Substitutions in a minibinder against a Burkholderiaceae helix-turn-helix transcriptional regulator

The binder covered a largely helical surface of its target, a helix-turn-helix transcriptional regulator from Burkholderiaceae. Leucine, isoleucine and valine side chains made up a hydrophobic patch there, bordered by glutamates, a glutamine and stretches of loop. Every structure below was modelled, and every effect on binding came from a calculation on the interface rather than from an experiment.

Target sequence: MSGTSKLDARLSSSCAQYTPVASHIVPEATAINGKHLIDPVLRLPEVLEIVRVGRTTLLKMVKDGTFPQPLHLTARIRVWRLSAVQKFLVSAEGE

Starting binder, 67 residues: SPSEAARRARMRRIIRIFRRLVAVVLRRSPYSKDAIRDYFRSFIEENFSPEVRPAAHAALDEVIAAA

Backbone model:
Amino acid sequence: MSGTSKLDARLSSSCAQYTPVASHIVPEATAINGKHLIDPVLRLPEVLEIVRVGRTTLLKMVKDGTFPQPLHLTARIRVWRLSAVQKFLVSAEGE
Amino acid sequence: SPSEAARRARMRRIIRIFRRLVAVVLRRSPYSKDAIRDYFRSFIEENFSPEVRPAAHAALDEVIAAA
Repeated sequence: MSGTSKLDARLSSSCAQYTPVASHIVPEATAINGKHLIDPVLRLPEVLEIVRVGRTTLLKMVKDGTFPQPLHLTARIRVWRLSAVQKFLVSAEGE
Repeated sequence: SPSEAARRARMRRIIRIFRRLVAVVLRRSPYSKDAIRDYFRSFIEENFSPEVRPAAHAALDEVIAAA
């Protein structure tokens, strides 16, 4: 268990340098998931399944800022964290 | 009234999106149904308005039971 921690320790330092805005949300997710909830990433087909809009509409919403910006795992693969899609849903509920 | 009808339509859309979000999480997450249910119960209470919460809890329970 401890043998893999050197990279993890550096990632922890990088997470501390990563814009800390995300850290105040992480503690709640950690508590739910038995300490360190993995916030799964969703690909475009899964996001389209959830929101039930067309691909072009969703991408326009990203460009317009009404849907969260994706992360690019590679040049060709865009993903969204579950937490980002959840924030979209909460914003839509309050509308 | 039209404004009440609009509000109910928005609530139904939110619940449909929520149901599908839960279903995707059940498919993608390595965690048990009980853990996912508890996570989403907390999510509902912390993020949805009192008007939406009963329908959201019912939807969550239905999706978990069907999984």

The binder's first helix laid I14, I17, F18, L21, V24 and V25 across the patch, while its R10, R20, R27 and R28 reached polar groups around it. Binder Y39, F43 and N47 touched the target from the second helix, F48 and S49 from the following loop, and V52 from the third helix. Each mutant was made from and compared with the template, meaning the best design so far, which at first was the starting binder.

Mutant 1. R20M in the first helix and Y39F in the second together lowered predicted affinity sharply. In the template, binder R20 had hydrogen-bonded to the backbone of target E49 and I50, and binder Y39 to target Q86. Both replacements lacked the polar groups for those bonds, but the mutant could not be placed reliably on the target, and neither substitution could be singled out.

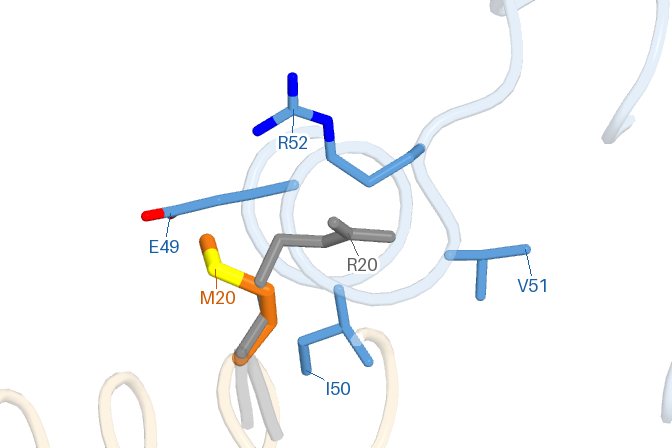
R20M, with the old side chain in gray, the new one in orange, and target E49, I50, V51 and R52 in blue. Each close-up shows one of several predicted models, with close polar atoms joined by dashes; the text counts only contacts that most of the models share.

Mutant 2. With I14R, in the first helix, predicted affinity decreased. The isoleucine had rested against target L89, A92 and E93. Arginine added a hydrogen bond to the L89 backbone but no longer lay against E93. Binder I17 also parted from target I50, and binder V52 from target E93. The new bond apparently did not repay the lost packing.

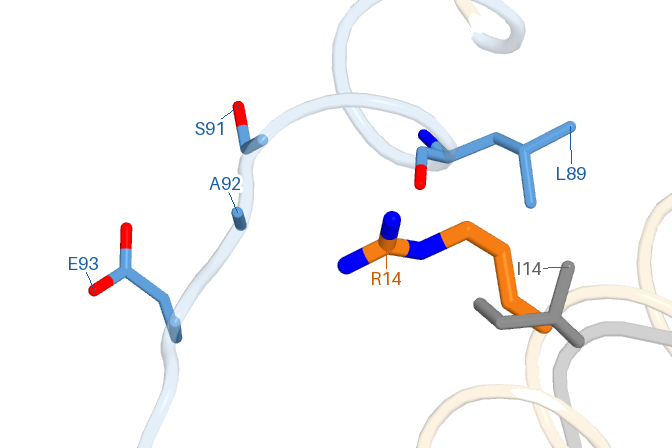
I14R beside target L89, S91, A92 and E93.

Mutant 3. R20K reduced predicted affinity. Lysine kept the positive charge and still touched target I50, but the hydrogen bonds to the E49 and I50 backbone disappeared, as did the contact with target R52. Binder L21 also left target Q86. This suggested that arginine's branched, hydrogen-bonding head mattered more than charge alone, even with the like-charged R52 nearby.

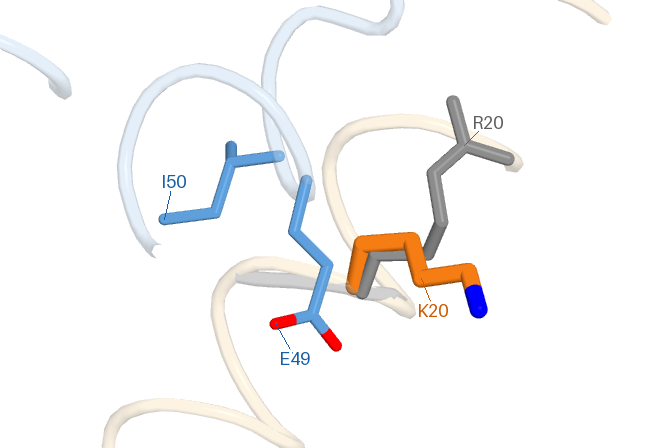
R20K near target E49 and I50, with the old binder overlaid on the new pose.

Mutant 4. S49F, in the loop after the second helix, brought a decrease in predicted affinity. Serine had hydrogen-bonded to target E93 through both backbone and side chain. Phenylalanine retained the backbone bond and lay against target E93 and G94, but its ring was probably a poorer partner for a carboxylate than the hydroxyl had been.

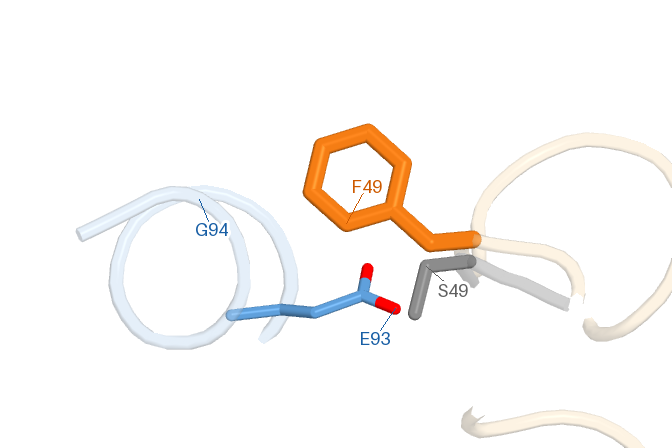
S49F next to target E93 and G94.

Mutant 5. Y39W caused a large drop in predicted affinity. The tyrosine had sat against target L37 and Q86 and hydrogen-bonded to the latter. No dependable binding arrangement emerged for the mutant, so there were no new contacts to compare. The larger indole may have been hard to accommodate.

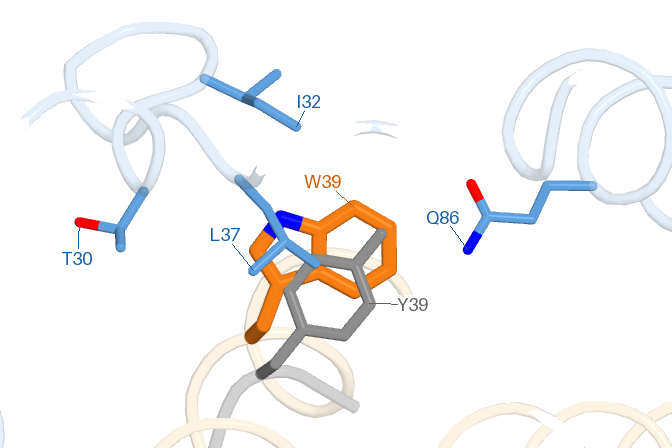
Y39W with target T30, I32, L37 and Q86.

Mutant 6. After I14N, predicted affinity fell. Asparagine still met target L89 and A92 but lost E93, and binder I17 again came away from target I50. Since a short neutral side chain and a long charged one had both done worse, the position seemed to suit the branched, nonpolar shape of isoleucine.

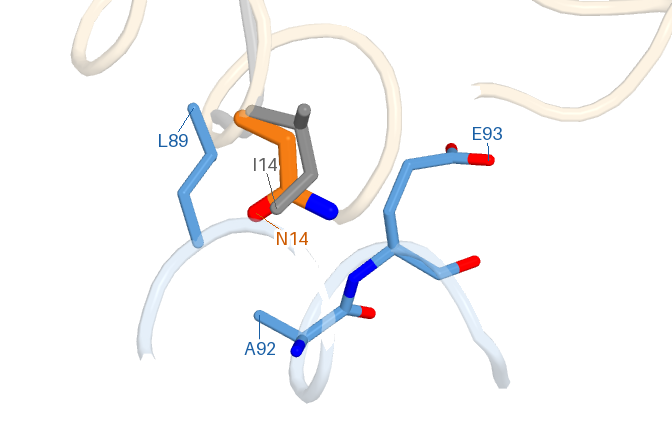
I14N alongside target L89, A92 and E93.

Mutant 7. S49R left predicted affinity about the same. Arginine kept the backbone hydrogen bond to target E93, lay along E93 and G94, and bonded to the G94 backbone. That new polar contact, which phenylalanine had not offered, may have offset the loss of the serine's side-chain bond and of the bond from binder R10 to the target E95 backbone. The template kept S49.

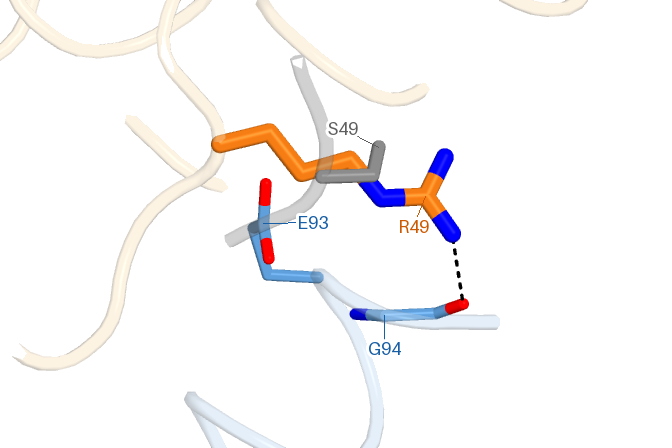
S49R next to target E93 and G94.

Mutant 8. Y31F, in the loop after the first helix, made no appreciable difference to predicted affinity. Tyrosine had only grazed target H36, L37 and I38, whereas phenylalanine settled against L37 and I38. The closer hydrophobic contact brought no evident benefit, and the substitution was not carried forward.

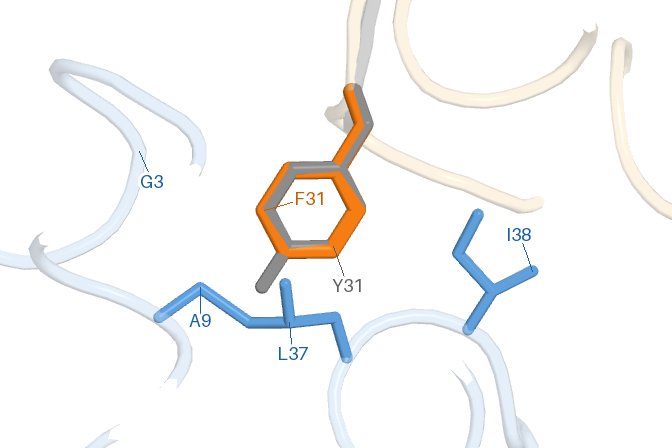
Y31F with target G3, A9, L37 and I38, the old binder superimposed on the new pose.

Mutant 9. R28T in the first helix, combined with S42N in the second, increased predicted affinity. Threonine stayed against target E46 but gave up the arginine's salt bridge to it and its hydrogen bond to the target V41 backbone. Binder position 42 had no consistent target contact before or after. Elsewhere, binder L21 moved from target Q86 to I50, binder V24 gained target E46, and binder Y39 gained target L82, while binder I17 lost target I50. The rearranged packing may have outweighed the lost polar bonds, though neither substitution was tested alone. This mutant became the template.

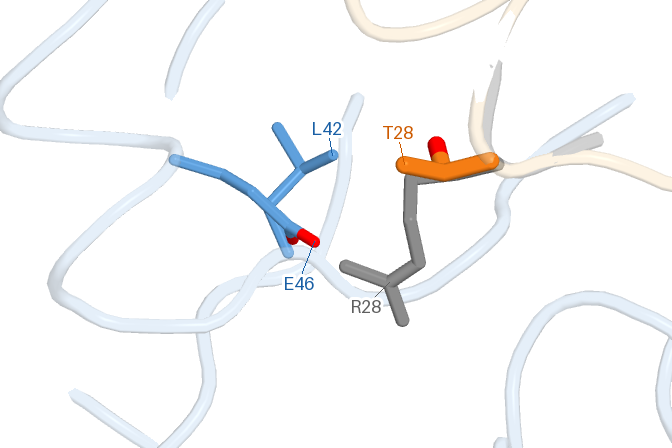
R28T near target L42 and E46, with the old binder overlaid on the new pose.

Mutant 10. I17M, in the first helix, raised predicted affinity. In the template, isoleucine had touched only target L89; methionine reached target I50 and F88 as well. Its longer, flexible side chain presumably filled hydrophobic space that the branched one could not reach. The template now carried M17 along with T28 and N42.

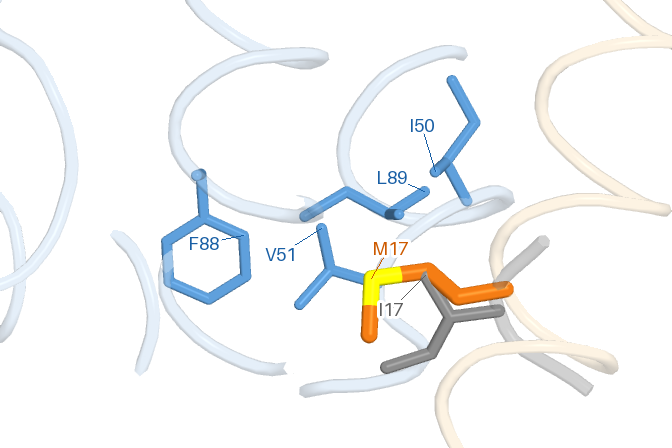
I17M among target I50, V51, F88 and L89.

Mutant 11. When M17Y and V24L were made together in the first helix, predicted affinity decreased greatly. Methionine had contacted target I50, F88 and L89, and valine target E46, E49 and I50. The mutant's placement was too uncertain to assign contacts. Both replacements were bulkier, so crowding at either position was plausible.

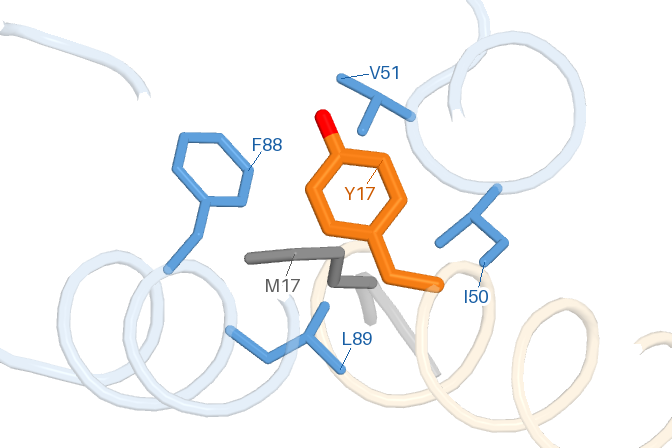
M17Y among target I50, V51, F88 and L89.

Mutant 12. V24H cut predicted affinity steeply. Histidine kept target E46 and I50 and exchanged E49 for L42. Binder M17 slid from target I50 to V51, and binder Y39 stopped packing against target I38 and Q86, although binder L21 gained target V85 and Q86. A larger, polar ring in place of valine appeared to disturb the fit of both helices.

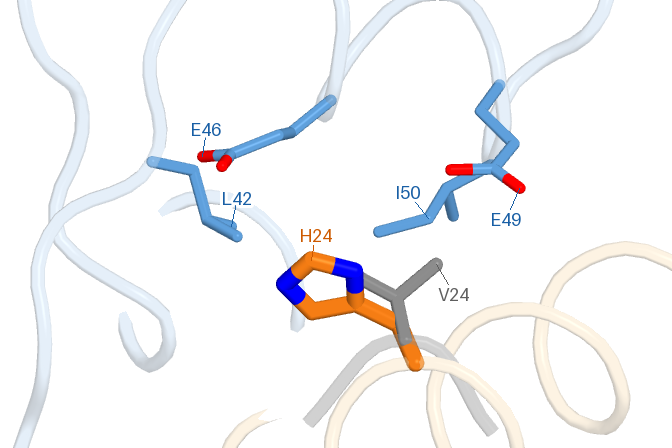
V24H with target L42, E46, E49 and I50.

Mutant 13. With E46S, in the binder's second helix, predicted affinity was essentially unchanged. Neither side chain engaged the target persistently, which fitted the result. A hydrogen bond appeared between binder Y31 and the backbone of target I38 without apparent benefit, and the template stood.

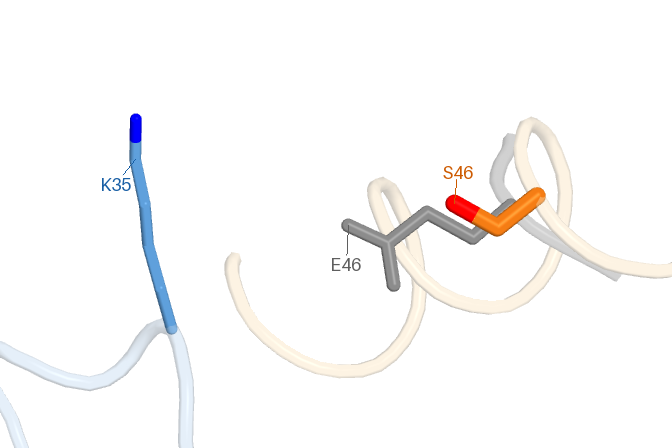
Binder E46S shown with target K35.

Mutant 14. D38E, also in the second helix, had no clear effect on predicted affinity. The substitution lengthened an acidic side chain that made no lasting contact with the target in either form. It was not retained.

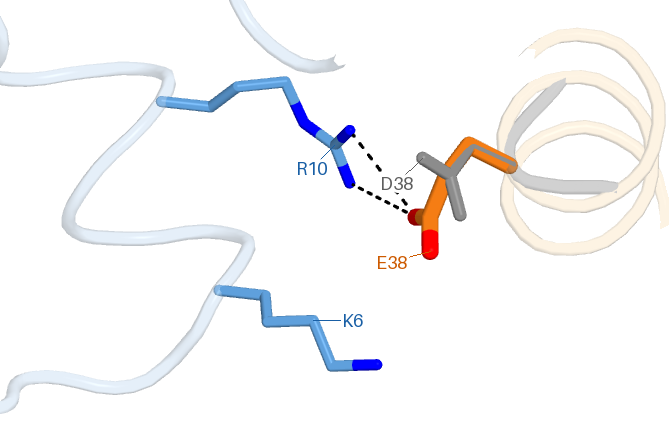
D38E with target K6 and R10, the old binder superimposed on the new pose.

Mutant 15. Y39W, made this time on the updated template, decreased predicted affinity markedly. Tyrosine had lain against target I38, L82 and Q86, with a hydrogen bond to Q86. Tryptophan touched L37 and Q86 and formed no such bond, although binder Y31 gained one to the target I38 backbone. The result on both templates suggested that the indole fitted this space poorly.

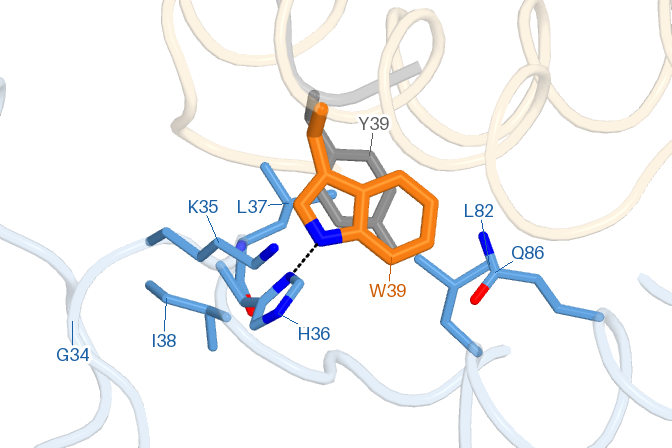
Y39W beside the target loop from G34 to I38 and target L82 and Q86.

Mutant 16. The first-helix pair I14W and L21V produced a large decrease in predicted affinity. Tryptophan traded target A92 for V90 and hydrogen-bonded to the L89 backbone, while the shorter valine kept target I50 but lost L82. The binder shifted: its F40 met target L82, but its R10 lost the bond to target E95, its M17 left target F88 and its F18 left target L89. Either substitution, or both, could have unseated the helix.

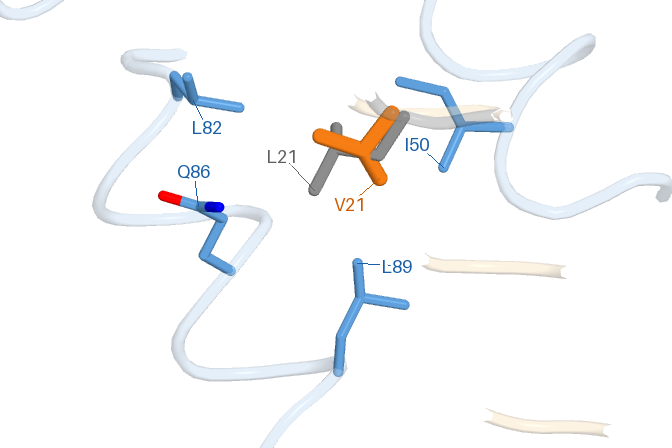
L21V with target I50, L82, Q86 and L89, the old binder overlaid on the new pose.

Mutant 17. I14E was paired with F40R in the second helix, and predicted affinity fell substantially. Glutamate touched target V90 instead of L89, A92 and E93. Where phenylalanine had merely brushed target Q86, arginine hydrogen-bonded to it and lay against L82. The binder moved, gaining contacts at target Q86 and V90 but separating its R10 from target E95 and its M17 from target I50. Repulsion between the new glutamate and target E93 was one possible cause, but the arginine's share was unknown.

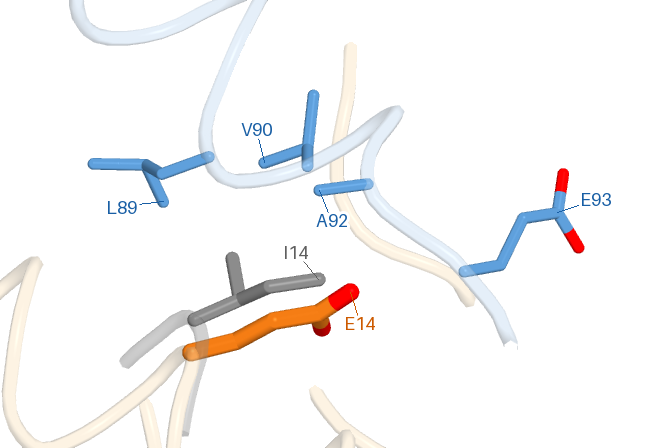
I14E near target L89, V90, A92 and E93.

Mutant 18. V25A, in the first helix, lowered predicted affinity. Valine had rested on target L82, which alanine scarcely reached. Binder L21 picked up target V85 and Q86, and binder V24 target L42, but these additions seemingly did not make up for the thinner hydrophobic cover over L82.

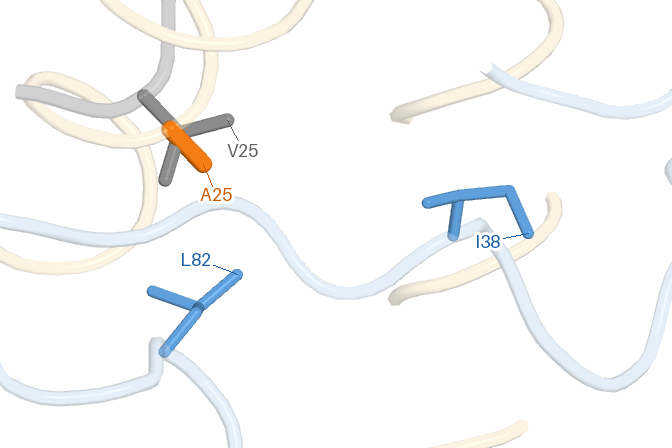
V25A beside target I38 and L82.

Mutant 19. With Y39S, predicted affinity increased. Serine contacted target L37 and I38, giving up L82 and Q86 along with the hydrogen bond to Q86. New contacts formed between binder S29 and target P40, binder F40 and target L82, and binder F43 and target L89. Removing the ring probably let neighbouring residues settle closer, which implied that tryptophan's difficulty had been its bulk more than the missing bond. The substitution was kept.

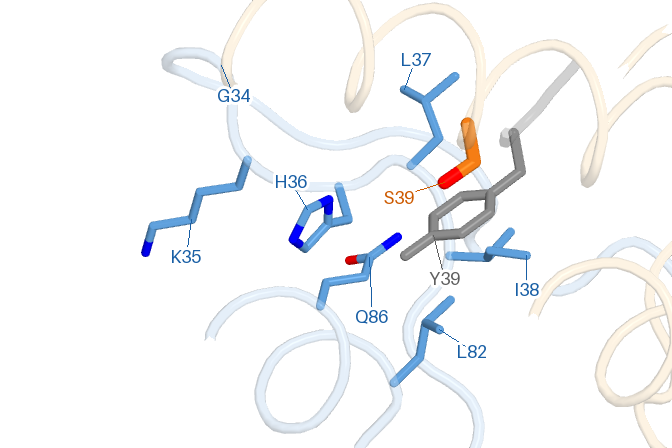
Y39S beside the target loop from G34 to I38 and target L82 and Q86.

Mutant 19 was the best design overall. It carried I17M, R28T, Y39S and S42N, and its predicted affinity was far above that of the starting binder, with a confidently modelled interface.

Final binder: SPSEAARRARMRRIIRMFRRLVAVVLRTSPYSKDAIRDSFRNFIEENFSPEVRPAAHAALDEVIAAA

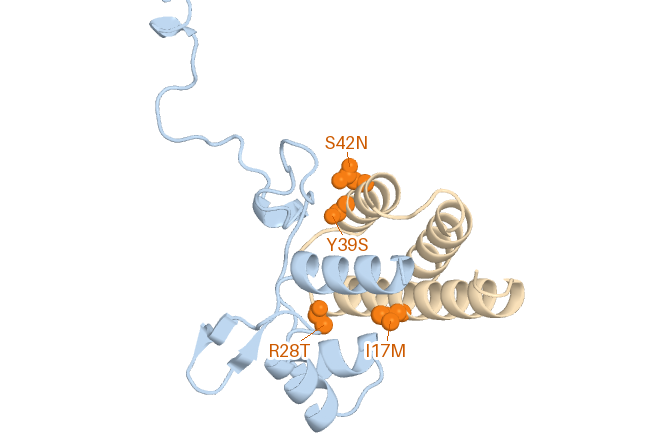
The final complex, with the target in pale blue, the binder in pale orange and the side chains that differ from the start as orange spheres.

Against this target, the predictions favored a first helix with closely sized hydrophobic side chains over target I50, L82, F88 and L89. That meant isoleucine at binder position 14, flexible methionine at 17 and valines at 24 and 25, with F18 and L21 completing the face. Around it, they favored polar groups able to hydrogen-bond: arginine at binder position 20 for the backbone of target E49 and I50, and serine or arginine at binder position 49 beside target E93. A small residue was preferred at binder position 39, apparently allowing binder F40 and F43 to reach target L82 and L89. Binder T28 and N42 were supported only as a pair, while positions 31, 38 and 46 tolerated the substitutions tried.

The changes to avoid in the binder, by the same predictions, were polar or charged residues at 14, lysine at 20, histidine at 24, alanine at 25, tryptophan at 39 and phenylalanine at 49. An added hydrogen bond did not rescue designs in which the first helix lost its hydrophobic fit.